Student: The target is a metal ion binding protein from Didymella rabiei.

Target sequence: MDDMDSLSETEIGELRAADNQYVLLLIDVHTHMFSEFLMYRGSQMVGRKDMRGRLHDAVKHHTDKLDPSVSATCRVVVRGYYDIEALAEPMRDRVPRFAATLSAMDPYFDFTYVLGEAAVEQKIVDLYSAVTKDENCKHILLAA

Starting minibinder: MPEVTVTPLDEDGEIWEVKARLPDKNGEEREFVSFVFGTPEEIKKRRRFKVLADGKIREVEYPN

Modelled complex:
């Protein structure tokens, strides 16, 4: 018989830790996404969310609609991949700078280069396969 | 005839939801969803989209 009517601070912490659900967004950066978002970064429009906030809200809106069982505090984890040698000017300088800025602003966002055109999609597929085993990962989404 | 729908996810219409109905690995029709980024004009020109289905990236064509 468990003692469900008496919870310690440790048990409360464990219940809060069980809310470590996340949704994983996998981004193939070689879409034209960054050229448009990079231009918006320079606009300095008052009241507009940056790309990080827009991605977070879009993912949360989608997953809340799709799966109401996902925790309201569910985290959005973003992993972006690009082949730096496949980038053309001016993006060869801009994408790494943007990726570094995003990664510094949010611990759940990380952008990583790979080498080779096929390596971006292979990295995405490999991470998908590894993460589907994690109960805390509720959904895996692709942006490409 | 595969059905592909593309709808905006944010107020500014720059993040889009792609839904594609495809047979899964067992041959059953399933709905697979991905995101795509772009302005409405860029999305209107785009004919091919990618979705993550059964651990694979599948390319689908948006009907004209």
């Amino acid at each position: 018989m468990d003692d469900m009517d008496s919870l310690s601070e440790t048990e409360i912490g464990e219940l809060r830790a069980a809310d470590n659900q996340y949704v994983l967004l996998l981004i193939d950066v070689h879409t034209h996404m960054f050229s448009e978002f990079l231009m918006y970064r320079g606009s300095q429009m008052v009241g507009r969310k940056d790309m990080r906030g827009r991605l977070h809200d879009a993912v949360k809106h989608h997953t809340d609609k799709l799966d109401p069982s996902v925790s309201a505090t569910c985290r959005v984890v973003v992993r972006g991949y690009y082949d730096i040698e496949a980038l053309a000017e001016p993006m060869r300088d801009r994408v790494p700078r943007f990726a570094a800025t995003l990664s510094a602003m949010d611990p759940y966002f990380d952008f990583t280069y790979v080498l080779g055109e096929a390596a971006v999609e292979q990295k995405i597929v490999d991470l998908y396969s590894a993460v589907t085993k994690d109960e805390n990962c509720k959904h895996i989404l692709l942006a490409a | 005839m595969p059905e592909v729908t593309v709808t905006p996810l944010d107020e500014d219409g720059e993040i889009w939801e792609v839904k594609a109905r495809l047979p899964d690995k067992n041959g059953e029709e399933r709905e697979f969803v991905s995101f795509v980024f772009g302005t409405p004009e860029e999305i209107k020109k785009r004919r091919r989209f990618k979705v993550l289905a059964d651990g694979k990236i599948r390319e689908v064509e948006y009907p004209n």

Tutor: All structures and binding changes here are computational predictions, not observations.

Student: The first step makes I15E and F35W. Binder Ile15 rests against target Arg54, Leu55 and Ala58. Binder Phe35 touches target Val59, His62, Leu141 and Ala143, with backbone hydrogen bonds to Leu142 and Ala144. Briefly, what happens to binding?

Tutor: The pair is predicted to impair it severely, so the starting design remains our template, the best so far. No reliable pose emerges. Burying a charge or crowding in a larger ring could be responsible.

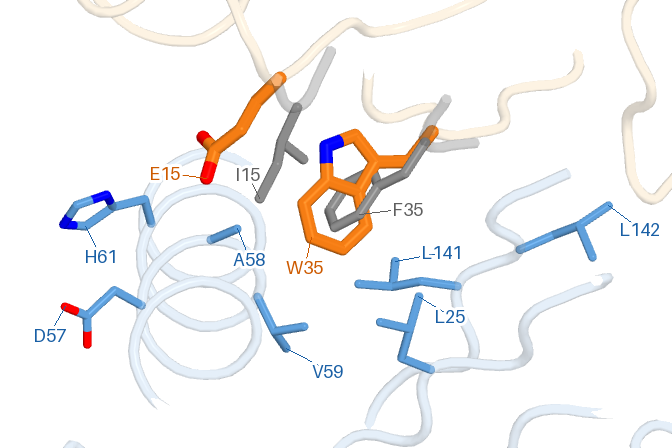
F35W and I15E near target Ala58, Val59 and Leu141, with old side chains gray, new ones orange and target residues blue. Each close-up shows one of several predicted models, with close polar atoms joined by dashes; the discussion ignores those that don't recur across predictions.

Student: Next come V33A and R48K. Binder Val33 touches target His62, while binder Arg48 has no lasting contact. Better, worse or a tie?

Tutor: Better, by prediction, and both enter the template. Ala33 only grazes target His62, while binder Glu17 gains a salt bridge to target Lys65, which also comes near binder Lys19. A smaller side chain may let that helix settle differently, but neither substitution is tested alone.

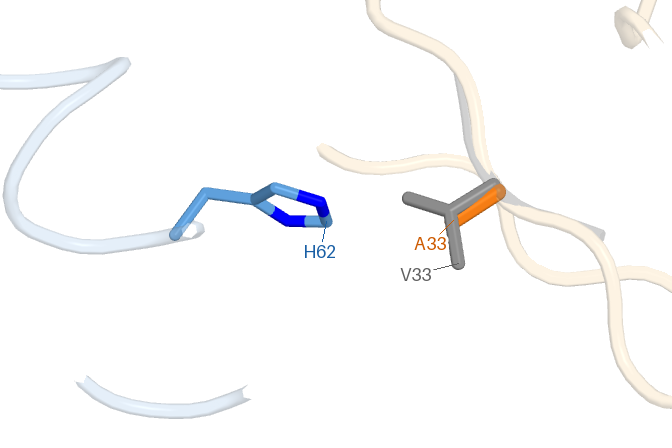
V33A beside target His62.

Student: Now D12N, F37K and R46L. Binder Asp12 forms salt bridges with target Arg48 and Arg54. Binder Phe37 nestles among target Ile27, Phe34, Phe37, Leu55 and Ala143, and binder Arg46 hydrogen-bonds to target Ala144's backbone. Does this help, hurt or do neither?

Tutor: It hurts greatly in the model, which cannot place the binder with confidence. Lysine in that hydrophobic pocket is the likeliest cause, although the other substitutions also remove charged contact groups.

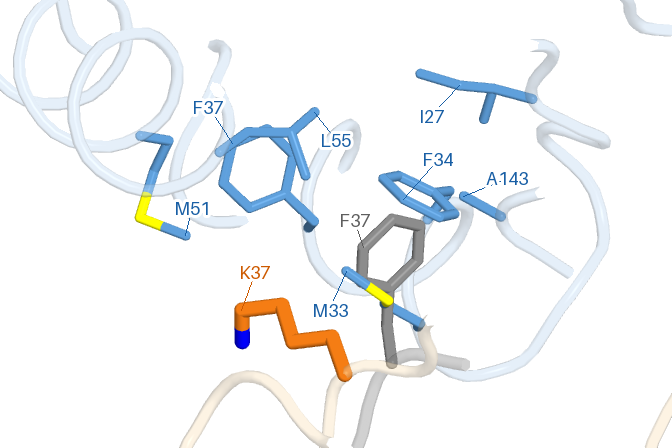
F37K among target Ile27, Phe34, Phe37, Leu55 and Ala143.

Student: Binder Ile15, on the second strand, touches target Phe37, Arg54, Leu55 and Ala58. Does I15M improve or worsen binding?

Tutor: It worsens predicted binding sharply. Methionine keeps only target Arg54 and Leu55, and contacts elsewhere disappear, including binder Glu17's salt bridge. Isoleucine's compact, branched shape probably fits this helical surface better than a flexible chain.

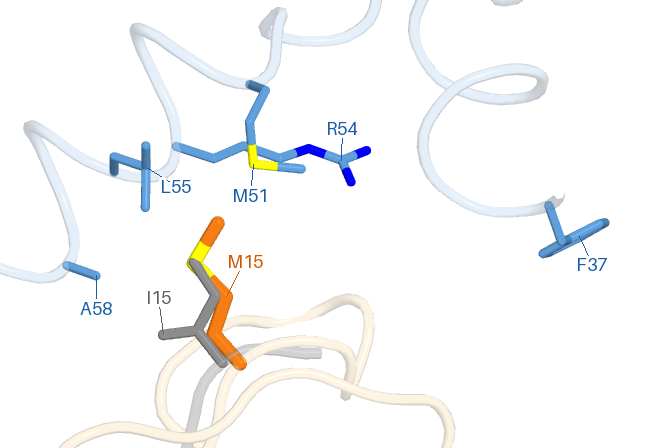
I15M against target Phe37, Arg54, Leu55 and Ala58.

Student: Binder Ala33 hardly reaches target His62. Would one expect A33H to bind less well than the template?

Tutor: No, comparable binding is expected, so alanine stays. The histidine hydrogen-bonds to target His62 and lies against it and Leu66. These added contacts bring no clear gain, perhaps because taking polar groups out of water offsets them.

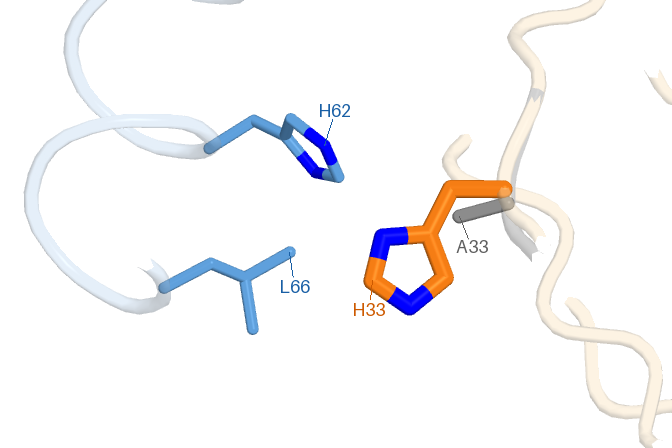
A33H with target His62 and Leu66.

Student: Take E17Q, F37D and I57Y. Binder Glu17 engages target His62 and Lys65, binder Phe37 fills the hydrophobic pocket, and binder Ile57 touches target Glu121, Ile124, Val125 and Leu142. In short, the effect on binding?

Tutor: A large predicted loss, with no dependable pose. A charge replacing binder Phe37 is again suspect, but losing Glu17's charge or enlarging position 57 could contribute.

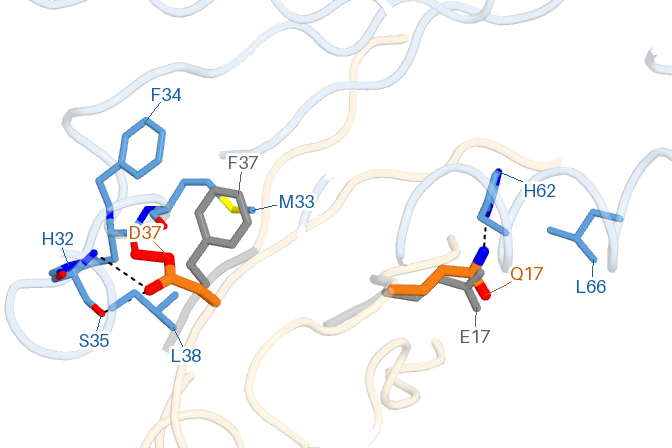
F37D and E17Q with target Met33, Phe34, Leu38 and His62.

Student: This step pairs I15Y with S34G. Binder Ile15 sits against target Phe37, Arg54, Leu55 and Ala58, and binder Ser34 against target Leu142. Better, worse or a tie?

Tutor: Worse, as modelled. Tyrosine loses target Phe37, glycine scarcely meets Leu142, and binder Asp10 and Asp12 lose their salt bridges to target Arg54. The ring may disturb that arginine, while glycine may loosen the binder's strand.

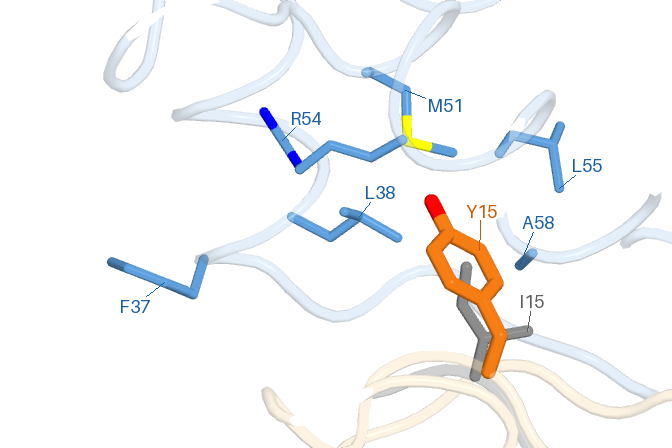
I15Y near target Phe37, Arg54, Leu55 and Ala58.

Student: How would you rate F35E with V36Q? Binder Phe35 covers target Ala58, Val59, His62, Leu141 and Ala143, while binder Val36 just brushes target Ala144.

Tutor: They hurt predicted binding badly. Glu35 hydrogen-bonds to target His139 and retains Leu141, but loses the helix contacts and the backbone bond to Ala144. Gln36 bonds to target Leu142's backbone. New polar bonds apparently cannot repay putting a charge in a largely nonpolar groove.

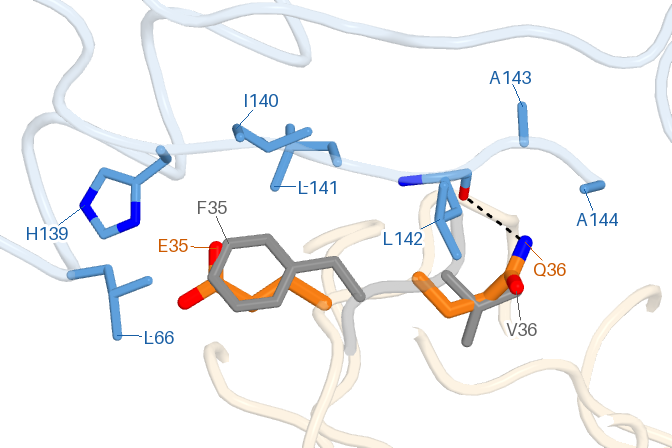
F35E and V36Q along target His139 to Ala144, with the old binder laid onto the new pose.

Student: Do I15L and F35L improve or worsen binding? Binder Ile15 spans target Phe37, Arg54, Leu55 and Ala58, and binder Phe35 occupies that groove.

Tutor: They worsen it, the model predicts. Leu15 keeps only target Ala58. Leu35 preserves both backbone bonds but packs against target Ala143 alone. Both positions stay hydrophobic yet lose packing, which suggests shape matters, though this step cannot divide the blame.

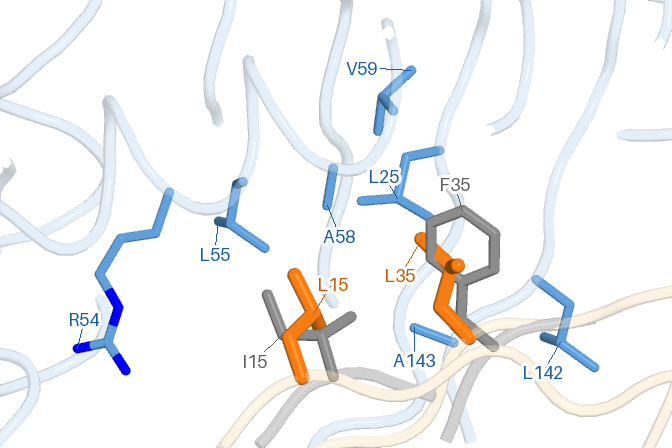
F35L and I15L near target Leu55, Ala58, Leu142 and Ala143.

Student: Binder Glu14, in a loop, touches target Phe37 and pairs with Arg54. Is weaker binding predicted for E14D than for the template?

Tutor: Yes, weaker binding is predicted. Aspartate forms salt bridges with both target Arg41 and Arg54, but no longer touches target Phe37, and binder Phe37 loses target Ile27. Glutamate's extra methylene seems to supply packing worth more than another salt bridge.

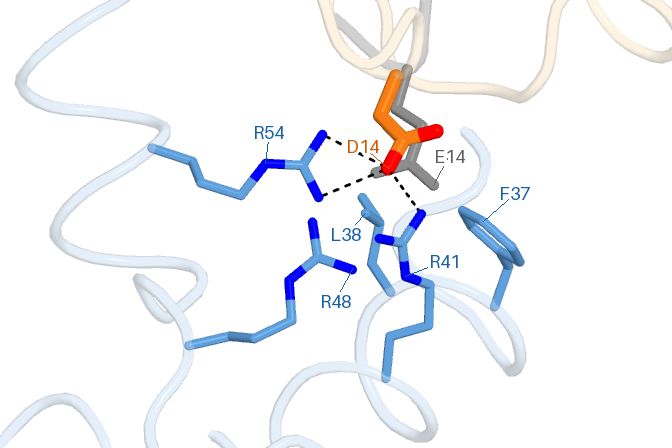
E14D with target Phe37, Arg41 and Arg54.

Student: Next are D12Q, S34A and F35L. Binder Asp12 pairs with target Arg48 and Arg54, binder Ser34 touches target Leu142, and binder Phe35 lies between target Val59 and Leu141. Briefly, what happens to binding?

Tutor: It is predicted to improve, and all three join the template. Gln12 trades its salt bridges for contact with target Val46, and Ala34 skims target Leu142. Leu35 meets target Leu25 and keeps the backbone bond to Leu142. These contacts do not readily explain the gain. Still, leucine can serve at 35, which casts suspicion on I15L in the earlier pair.

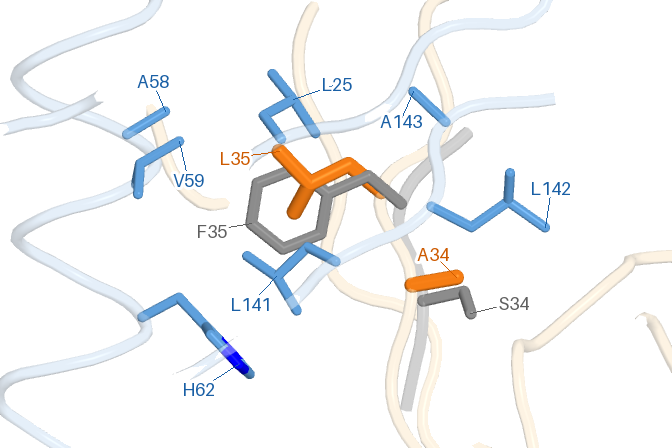
F35L and S34A near target Leu25, Val59 and Leu142.

Student: Consider L9Y with G55L. Binder Leu9 lies on target Ala58, His61 and His62, its backbone bonding to His61. Binder Gly55 lightly touches target Val125 and Tyr128. Better, worse or a tie?

Tutor: The prediction is worse. Tyr9 keeps those neighbors and bonds to target His62, but the His61 bond goes, as does binder Glu17's packing against His62. Leu55 reaches target Tyr128 and Thr132, adding a backbone bond to Tyr128. Crowding near His62, or strain from replacing a loop glycine, may outweigh the gains.

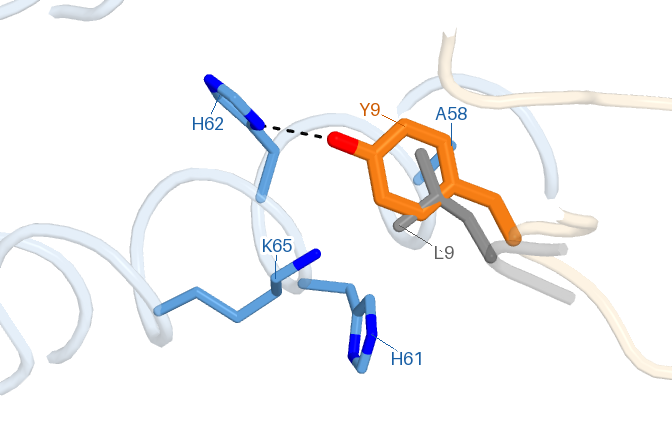
L9Y against target Ala58, His61 and His62.

Student: Binder Leu52, on the fourth strand, contacts target Tyr128 and Leu142. Is L52I helpful, harmful or neutral?

Tutor: Neutral in the prediction, so leucine stays. Isoleucine touches the same residues, suggesting that this patch accepts either branching pattern.

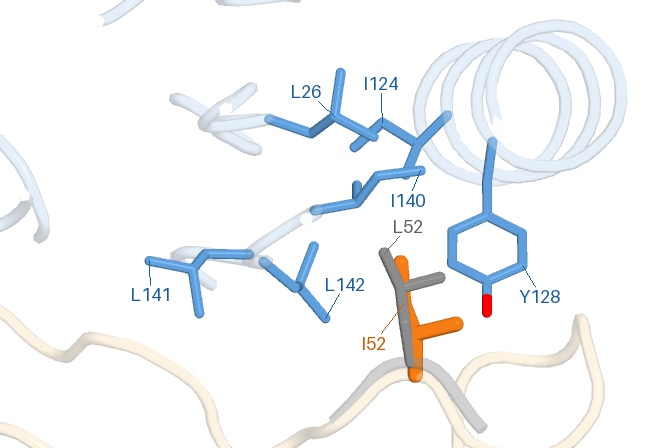
L52I beside target Tyr128 and Leu142.

Student: Binder Leu35 touches target Leu25 and shares a backbone bond with Leu142. Does L35P improve or worsen binding?

Tutor: It worsens computed binding greatly. Proline touches target His62 but loses both earlier contacts. It has no backbone amide hydrogen and fits strands poorly, so it probably breaks the pairing between the binder's third strand and the target's strand.

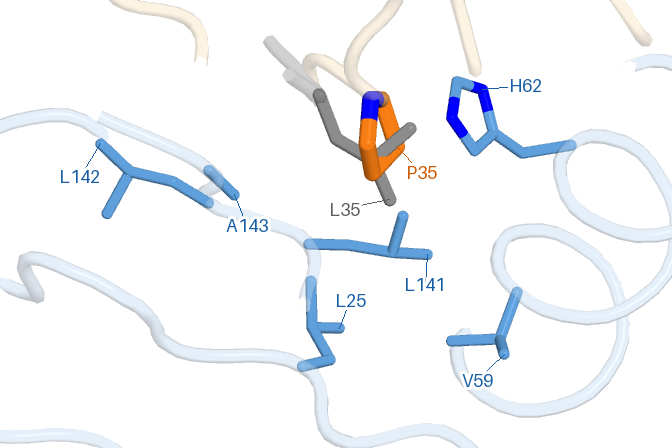
L35P near target Leu25, His62 and Leu142.

Student: Binder Lys19 sits close to target Lys65. Would one expect K19I to bind less well than the template?

Tutor: No, better binding is expected, and K19I is carried forward. Isoleucine makes only glancing contact with target His62, so the benefit probably comes from removing repulsion between positive charges.

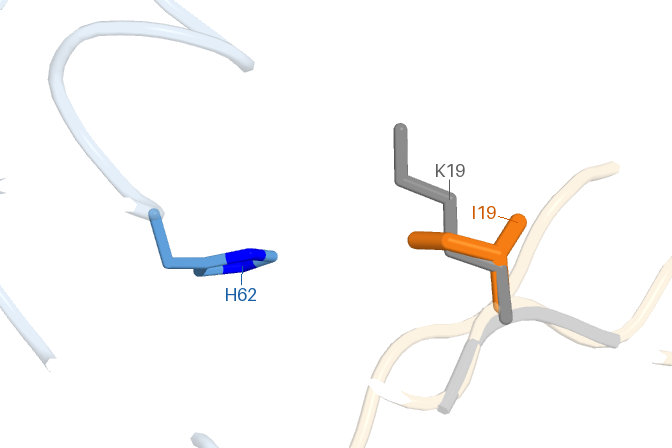
K19I beside target His62.

Student: Now L9E, K50Y and K56H. Binder Leu9 rests on target Ala58, His61 and His62, binder Lys50 pairs with target Glu121, and binder Lys56 grazes target Val125 and Tyr128. In short, the effect on binding?

Tutor: They are predicted to impair it. Glu9 keeps the packing, hydrogen-bonds to both target histidines and pairs with Lys65. Tyr50 touches target Ala144 but gives up the Glu121 salt bridge, and His56 hardly meets target Tyr128. The lost bridge may be the cost, though it is not isolated.

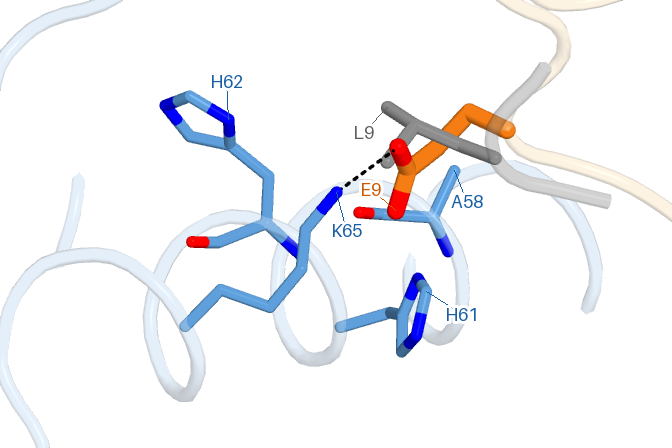
L9E with target Ala58, His61, His62 and Lys65.

Student: Which design is best overall?

Tutor: The template carrying D12Q, K19I, V33A, S34A, F35L and R48K. It is predicted to bind far better than the start, with a confidently modelled interface.

Final sequence: MPEVTVTPLDEQGEIWEVIARLPDKNGEEREFAALVFGTPEEIKKRRKFKVLADGKIREVEYPN

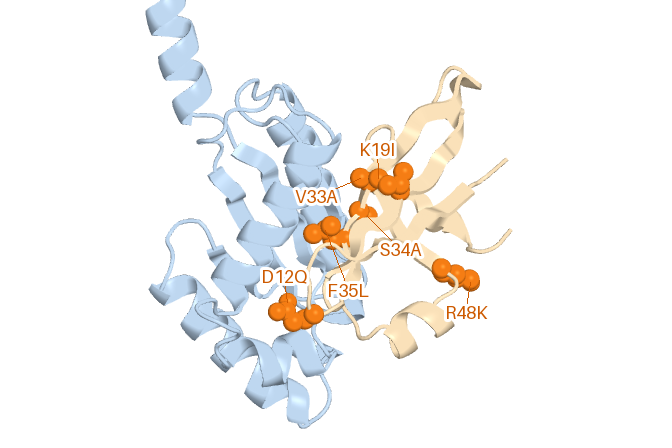
The final complex, with the target pale blue, the binder pale orange and side chains that differ from the start as orange spheres.

Student: What does this target want from a binder?

Tutor: The predictions favor a hydrophobic center beside a strand that pairs with target Leu142. On the binder, that means isoleucine at 15, phenylalanine at 37 and a nonpolar residue such as leucine or phenylalanine at 35. Leucine or isoleucine at 52, together with Ile57, covers the patch around target Val125, Tyr128 and Leu142, while binder Leu9 lies along the target's His61 helix.

Around that center, they favor complementary charges: binder Asp10 and Glu14 toward target Arg54, binder Glu17 toward target His62 and Lys65, and probably binder Lys50 toward target Glu121. They disfavor a positive charge at binder position 19, shortening Glu14, reshaping Ile15, proline at 35 and, judging from combined substitutions, charges at 15, 35 or 37.